Substitutions in a nanobody against a bacterial antirepressor protein

The target is an antirepressor protein C-terminal domain-containing protein from Gammaproteobacteria, and the binder is a nanobody (VHH). All structures, and all gains or losses in binding, are computed rather than measured.

Target sequence: MNAPQRPQPPRVLGQRYTLQEAAALLGTGRNTLCKRLRELGMLDASNVATRPHTSTGRLVVELKAYENPGLGAERPYGKTLVTERGLLYIANRLNIRIQREAANDG

Starting design: EVQLVESGGGLVQPGGSLTLSCAASGFNHYMESAAWYRQAPGKKRELVAFIPPSGYTLYMDSVKGRFTISRDNAKNSVYLQMNSLRAEDTAVYYCAAIWEGNPPASWGQGTLVTVSS

Predicted structure:
Amino acid sequence: MNAPQRPQPPRVLGQRYTLQEAAALLGTGRNTLCKRLRELGMLDASNVATRPHTSTGRLVVELKAYENPGLGAERPYGKTLVTERGLLYIANRLNIRIQREAANDG
Amino acid sequence: EVQLVESGGGLVQPGGSLTLSCAASGFNHYMESAAWYRQAPGKKRELVAFIPPSGYTLYMDSVKGRFTISRDNAKNSVYLQMNSLRAEDTAVYYCAAIWEGNPPASWGQGTLVTVSS
């Protein structure tokens, strides 16, 4: 390894992870993580974050929509993102070690 | 079978307020998710507001701060409080139940909101 490489630090402050990215950091798959989060009451049946966890800043929901021919209009969904606070919380609740690159001197 | 009935529309002056209601009948199950749409003459039906099962309300940008979607699961009803109405809000408003997977979209008959001087 040459001199320390700078361009890829972990995104810690203000960072939002997709559920797939959060699952990778927790060493699991997206579907497994979503199931666990639903069991914990952190996601609803549509994988949208619940109020306690959006209020505490653990999860964030963005409004997204896509064209749906059967509906004849855009179909809405809430996209759940995991903050750094949320990732730490989930890791603790699931008793899982977060798997990060060594850029932070893991 | 499922029927959705919108109500509460009418003629209102700019800056006024209206509350729209959407009641579901024939449901043996609470709405998983609901949305309000609107359709102005000659335009496509557009999404206005969305409430998922968790209750975390979401809005299109042009109505944020003016409209509020809410739900009463005990009455199997959804509401849209519209404040600070503008002429461009004139449209027929539709409620829809949004289920994951594949139920057909259930459109009601709509309720007309006219904002005019």

Numbering runs sequentially along each chain, without an antibody scheme. Residues belong to the nanobody unless marked as the target's.

In the starting design, CDR2 and the framework lie across the target's strands. L47, F50 and L58 together cover a largely hydrophobic patch formed by target V61, L63, P76 and Y77, and Y56 rests against target T54 and V61. Along a neighboring loop, P52 meets target V48 and the S54 backbone hydrogen-bonds to target D44. In CDR3, I98 lies against target R75 and P76. Framework residues Y37 and W107 both contact target A73 and hydrogen-bond to the backbone of target E74 and L71, respectively.

Each variant is built on and compared with the template, the best design up to that point.

1. With A35D, Y56F and E100I, predicted affinity falls sharply. The variant cannot be placed reliably on the target, so any explanation rests on the old contacts. Phenylalanine keeps the ring that meets target T54 and V61 but lacks the hydroxyl, and E100 only grazes target A45. Aspartate at 35 may bury a charge beside target P76, though no substitution can be blamed individually.

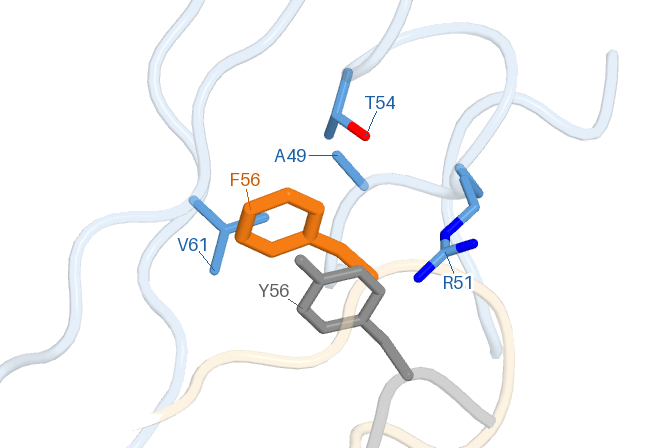
Y56F, with the old side chain in gray, the new one in orange, and target A49, R51, T54 and V61 in blue. Here and below, any dashes link polar atoms that lie close in one sampled model; the discussion ignores those that don't recur across predictions.

2. S54I, I98D and W99Y leave predicted affinity about the same, and the template stays. D98 forms a salt bridge with target R75, while I54 loses the hydrogen bond to target D44 and Y99 finds no lasting partner. The nanobody shifts, bringing Y56 to target A49 and R51 but giving up contacts with target V48, T54 and Y77. The gains and losses may cancel.

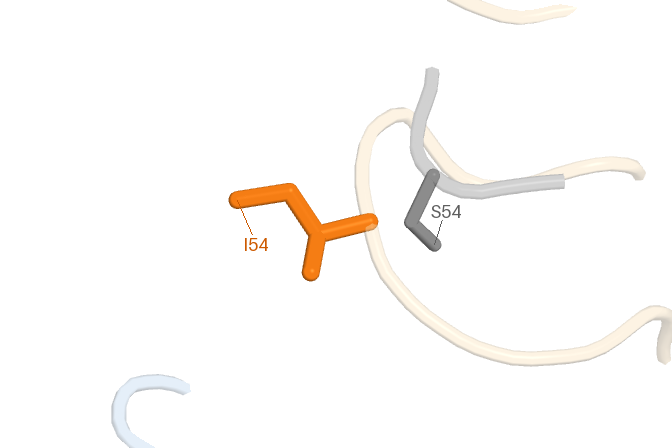
S54I, with the old binder laid onto the new pose and no target residue near enough to draw.

3. The F50M variant is predicted to bind more weakly. F50 sits against target L63, P76 and Y77, whereas methionine yields no dependable model of the complex. Both are hydrophobic, which suggests that the flat, rigid shape of the ring matters too.

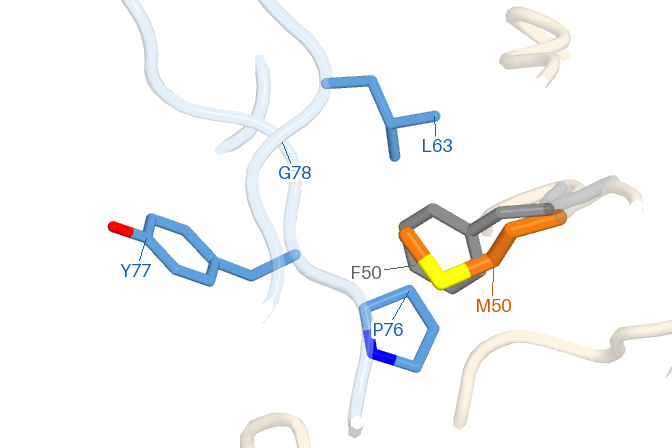
F50M overlaid on the earlier pose, with target L63, P76, Y77 and G78.

4. Combining P52H and L58A puts the variant far behind in the prediction. Its placement is uncertain. Alanine is probably too short to reach target V61 and L63 as leucine does, and histidine brings a larger, polar ring to where proline meets target V48. Either could be responsible.

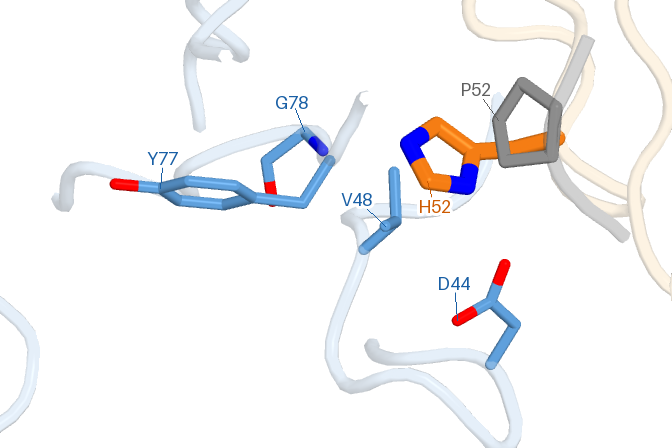
P52H overlaid on the earlier pose, with target D44, V48, Y77 and G78.

5. F50L is computed to be strongly unfavorable. No clear binding arrangement emerges. Branched leucine, like flexible methionine, seems unable to replace the broad aromatic face against target L63, P76 and Y77.

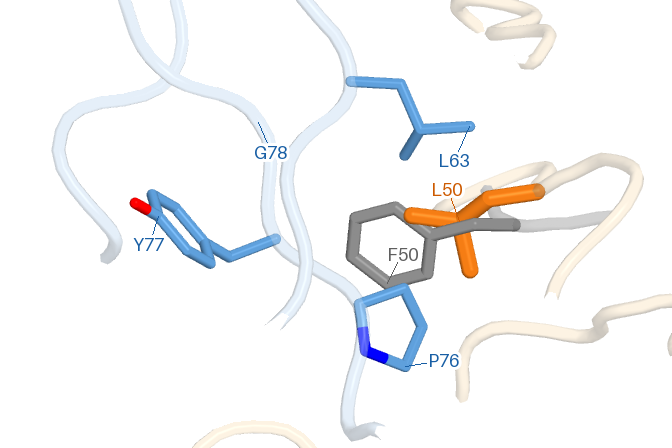
F50L beside target L63, P76, Y77 and G78.

6. Predicted affinity decreases with F50V and P53K. The complex is poorly defined. Valine offers the target's hydrophobic patch much less surface than the ring does. Lysine replaces a proline at the edge of target D44 and S46, but any attraction to that aspartate is apparently insufficient, and the two effects cannot be separated.

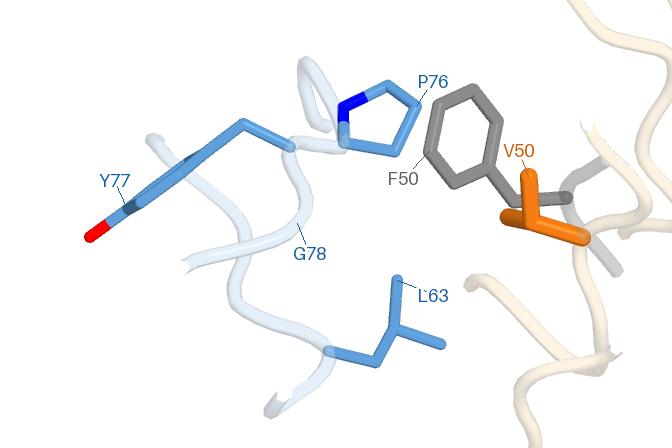
F50V beside target L63, P76, Y77 and G78.

7. The variant with P53L and S54N is predicted to bind much more tightly. Where serine engages only target D44, N54 hydrogen-bonds to that residue and to the backbone of target V48 and A49. An amide both donates and accepts hydrogen bonds, which suits exposed loop backbone. Elsewhere, K44 gains a salt bridge with target E67 and M60 meets target L63, while P52 draws back from target V48. L53 makes no persistent contact, but removing proline may let CDR2 adjust, so the credit belongs to the pair. Both enter the template.

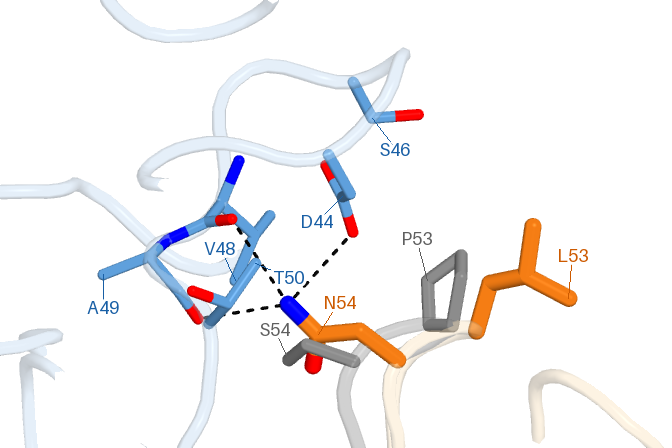
S54N and P53L with target D44, S46, V48, A49 and T50.

8. Y56W with I98E lowers predicted affinity greatly. The model settles on no reliable orientation. Tryptophan may be too bulky for the place tyrosine occupies by target T54 and V61, while glutamate puts a charge where isoleucine makes a nonpolar contact with target P76.

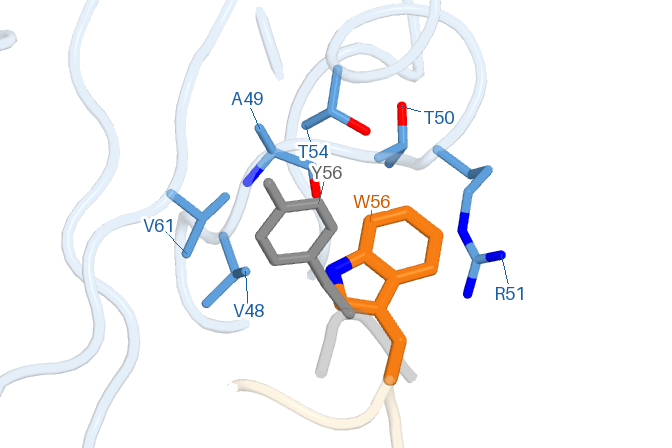
Y56W among target V48, A49, T50, R51, T54 and V61.

9. N54M and Y59F together come out far behind in the prediction. The new contacts are uncertain, but a methionine side chain cannot reproduce asparagine's hydrogen bonding around target D44, V48 and A49. That is a plausible cause, since Y59 only brushes target L63, although neither substitution is tested alone.

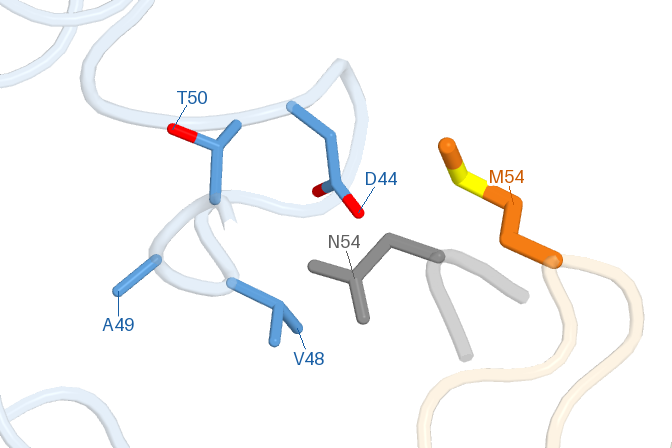
N54M with target D44, V48, A49 and T50.

10. With I98D alone, predicted affinity falls steeply. The variant has no trustworthy pose, so there is no evidence for the salt bridge to target R75 seen in variant 2. That bridge came with other substitutions and a shifted binder. On this template, isoleucine's nonpolar contact with target P76 appears to be worth more than a complementary charge.

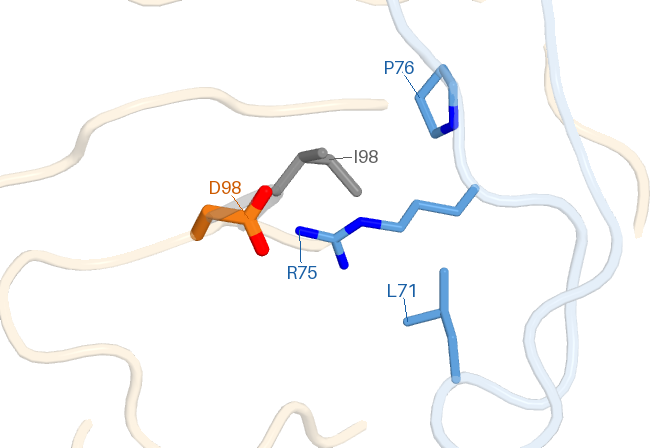
I98D overlaid on the earlier pose, with target L71, R75 and P76.

11. The combination of P52N, N102D and A105G is computed to be highly unfavorable. The contacts do not explain this: the variant's position is unresolved, P52 and A105 only skim target V48 and L71, respectively, and N102 has no regular partner. Losing a proline and adding a glycine might make the loops too flexible.

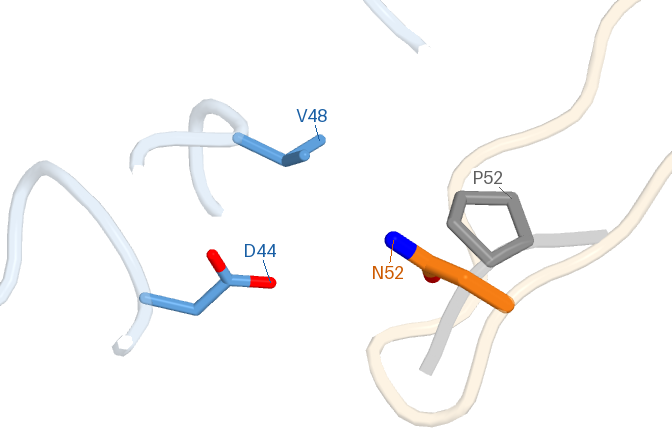
P52N overlaid on the earlier pose, with target D44 and V48.

12. With Y56V, predicted affinity rises. Tyrosine presses against target T54 and V61, whereas valine makes only light contact with target A49, T50, R51 and T54. Added contact therefore does not account for the gain. A compact, beta-branched residue may fit more easily beside the target's helix or steady the nanobody's own backbone. V56 is carried forward.

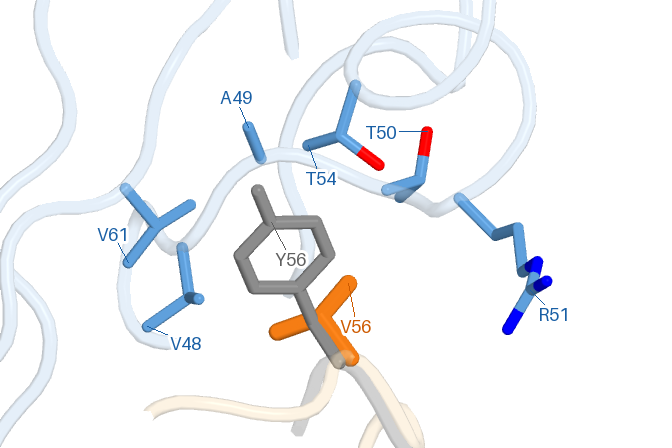
Y56V among target V48, A49, T50, R51, T54 and V61.

13. The L58I variant is predicted to bind far more weakly. Leucine nestles against target V61 and L63, and its isomer gives no convincing complex. Size and hydrophobicity hardly change, so the position of the branch is probably what matters.

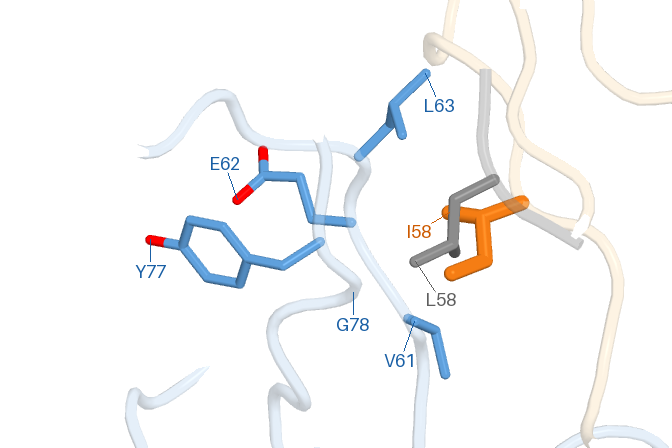
L58I with target V61, E62, L63, Y77 and G78.

14. F50L, L58Y and G101Y bring a large decrease in predicted affinity. The binding mode is undetermined. F50L was already unfavorable alone, and tyrosine at 58 may further disturb the fit around target L63. The effect of replacing G101, which has only marginal contact with target R75, is unknown.

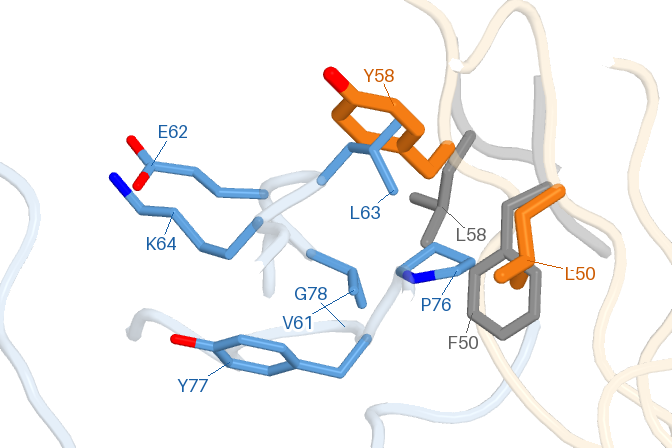
L58Y and F50L overlaid on the earlier pose, with target V61, E62, L63, K64, P76, Y77 and G78.

15. I98R comes out behind in the prediction. In the current template, isoleucine touches both target R75 and P76. Arginine keeps only the first contact, placing two positive charges close together, and the W99 backbone loses its hydrogen bond to target R75. Repulsion may add to the cost of giving up isoleucine's fit.

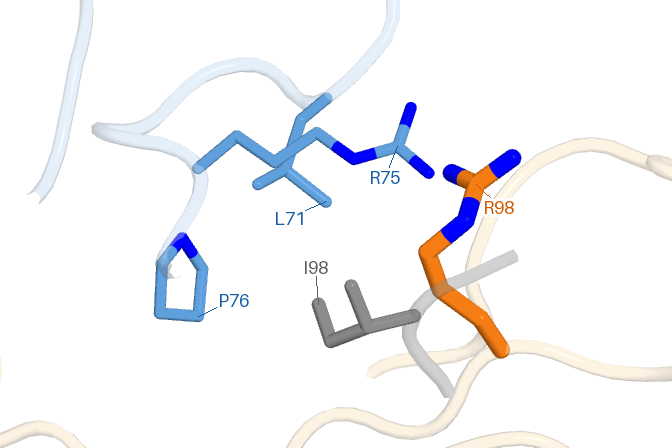
I98R with target L71, R75 and P76.

16. Pairing N54S with P104S makes predicted affinity fall substantially. The model cannot position this variant with confidence. Serine lacks the amide that N54 presents to target D44, V48 and A49. P104 only grazes target G70 and L71, but its rigidity may help shape CDR3, so the loss cannot be assigned to position 54.

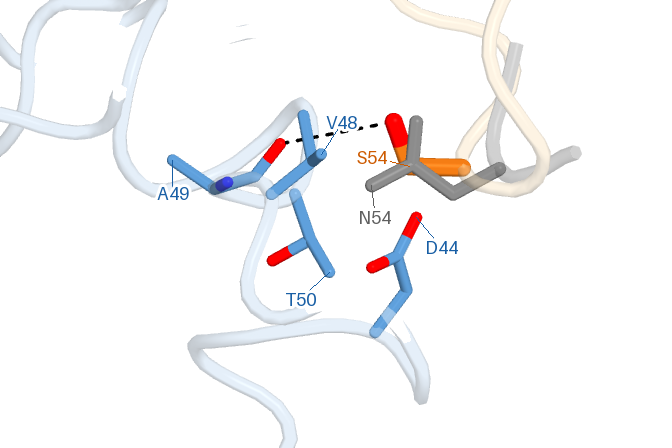
N54S with target D44, V48, A49 and T50.

17. F50T, A96R and A105F are computed to be very unfavorable together. No well-defined complex results. Threonine removes the ring from target L63, P76 and Y77, in line with earlier losses at position 50. Two alanines at the fringe of target G70 and L71 also become much larger residues, which may cause crowding.

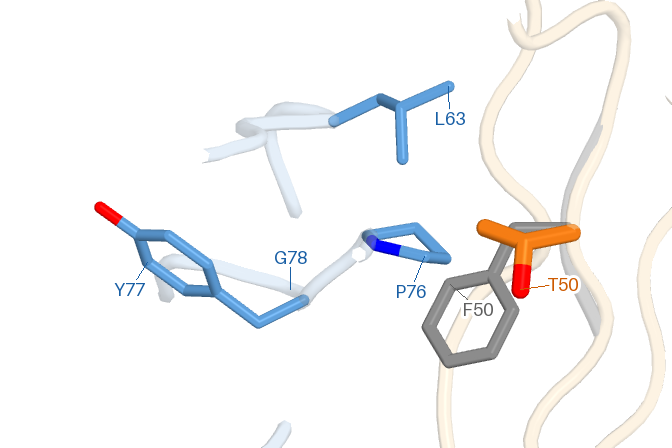
F50T overlaid on the earlier pose, with target L63, P76, Y77 and G78.

18. The variant carrying N28T, I98Y and E100L is predicted to bind much more weakly. Y98 still lies against target R75 and P76, while T28 and L100 make no stable contacts. E32 gains a salt bridge with target R75 and V56 meets target R51. However, Y37 loses its hold on target A73 and E74, and W107 loses its hydrogen bond to target L71. The larger residue at 98 may displace these framework contacts, which seem to outweigh the new ones.

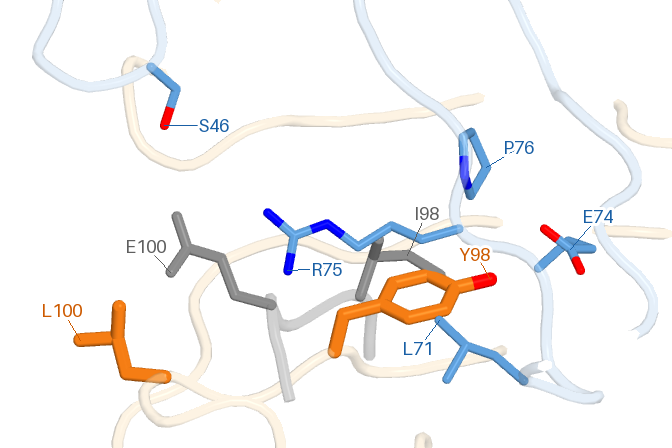
I98Y and E100L with target S46, L71, E74, R75 and P76.

19. With N54S, W99P and N102S, predicted affinity increases. S54 gives up the hydrogen bond to target V48, but bonds to the backbone of target A49 and, through its own backbone, to target D44, while fitting against target V48 and T50. P99 keeps the backbone hydrogen bond to target R75, which S102 lightly touches. P52 regains target V48, L53 reaches target D44, and E100 hydrogen-bonds to target S46. Proline may hold CDR3 in a helpful shape, though its effect is not isolated. N54S also appears in variant 16, a reminder that a substitution cannot be judged from one combination. All three are kept.

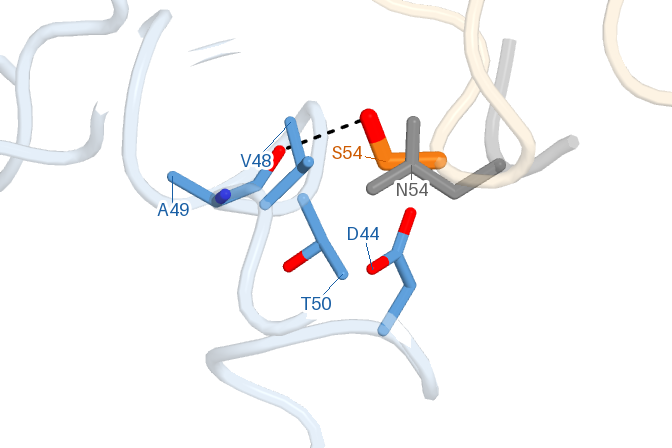
N54S beside target D44, V48, A49 and T50.

Variant 19 is the best design overall and is predicted to bind far more tightly than the start. It differs by P53L, Y56V, W99P and N102S, with position 54 back at serine, and its interface is modelled with confidence.

Final design: EVQLVESGGGLVQPGGSLTLSCAASGFNHYMESAAWYRQAPGKKRELVAFIPLSGVTLYMDSVKGRFTISRDNAKNSVYLQMNSLRAEDTAVYYCAAIPEGSPPASWGQGTLVTVSS

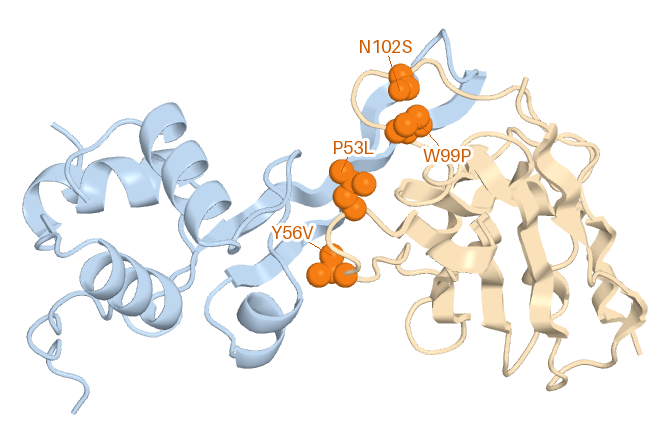
The final complex, with the target in pale blue, the binder in pale orange and side chains that differ from the start as orange spheres.

For this target, the predictions favor a closely fitted hydrophobic core over target V61, L63, P76 and Y77. That means phenylalanine at 50 and leucine at 58, supported by L47 and M60. Isoleucine is preferred at 98, against target R75 and P76, and the aromatic framework residues Y37 and W107 are best left to hydrogen-bond to the target's backbone.

The predicted gains lie around this core. They favor a compact valine at 56, which meets target T54 and V61 in the final model, and a small polar residue at 54 that can hydrogen-bond to the target loop from D44 to A49, either asparagine or serine depending on the other substitutions. Leucine at 53, proline at 99 and serine at 102 are supported only as parts of combinations. The predictions argue against even conservative replacements at 50 and 58, against charged or bulky residues at 98, and against trading the framework's hydrogen bonds for a new salt bridge.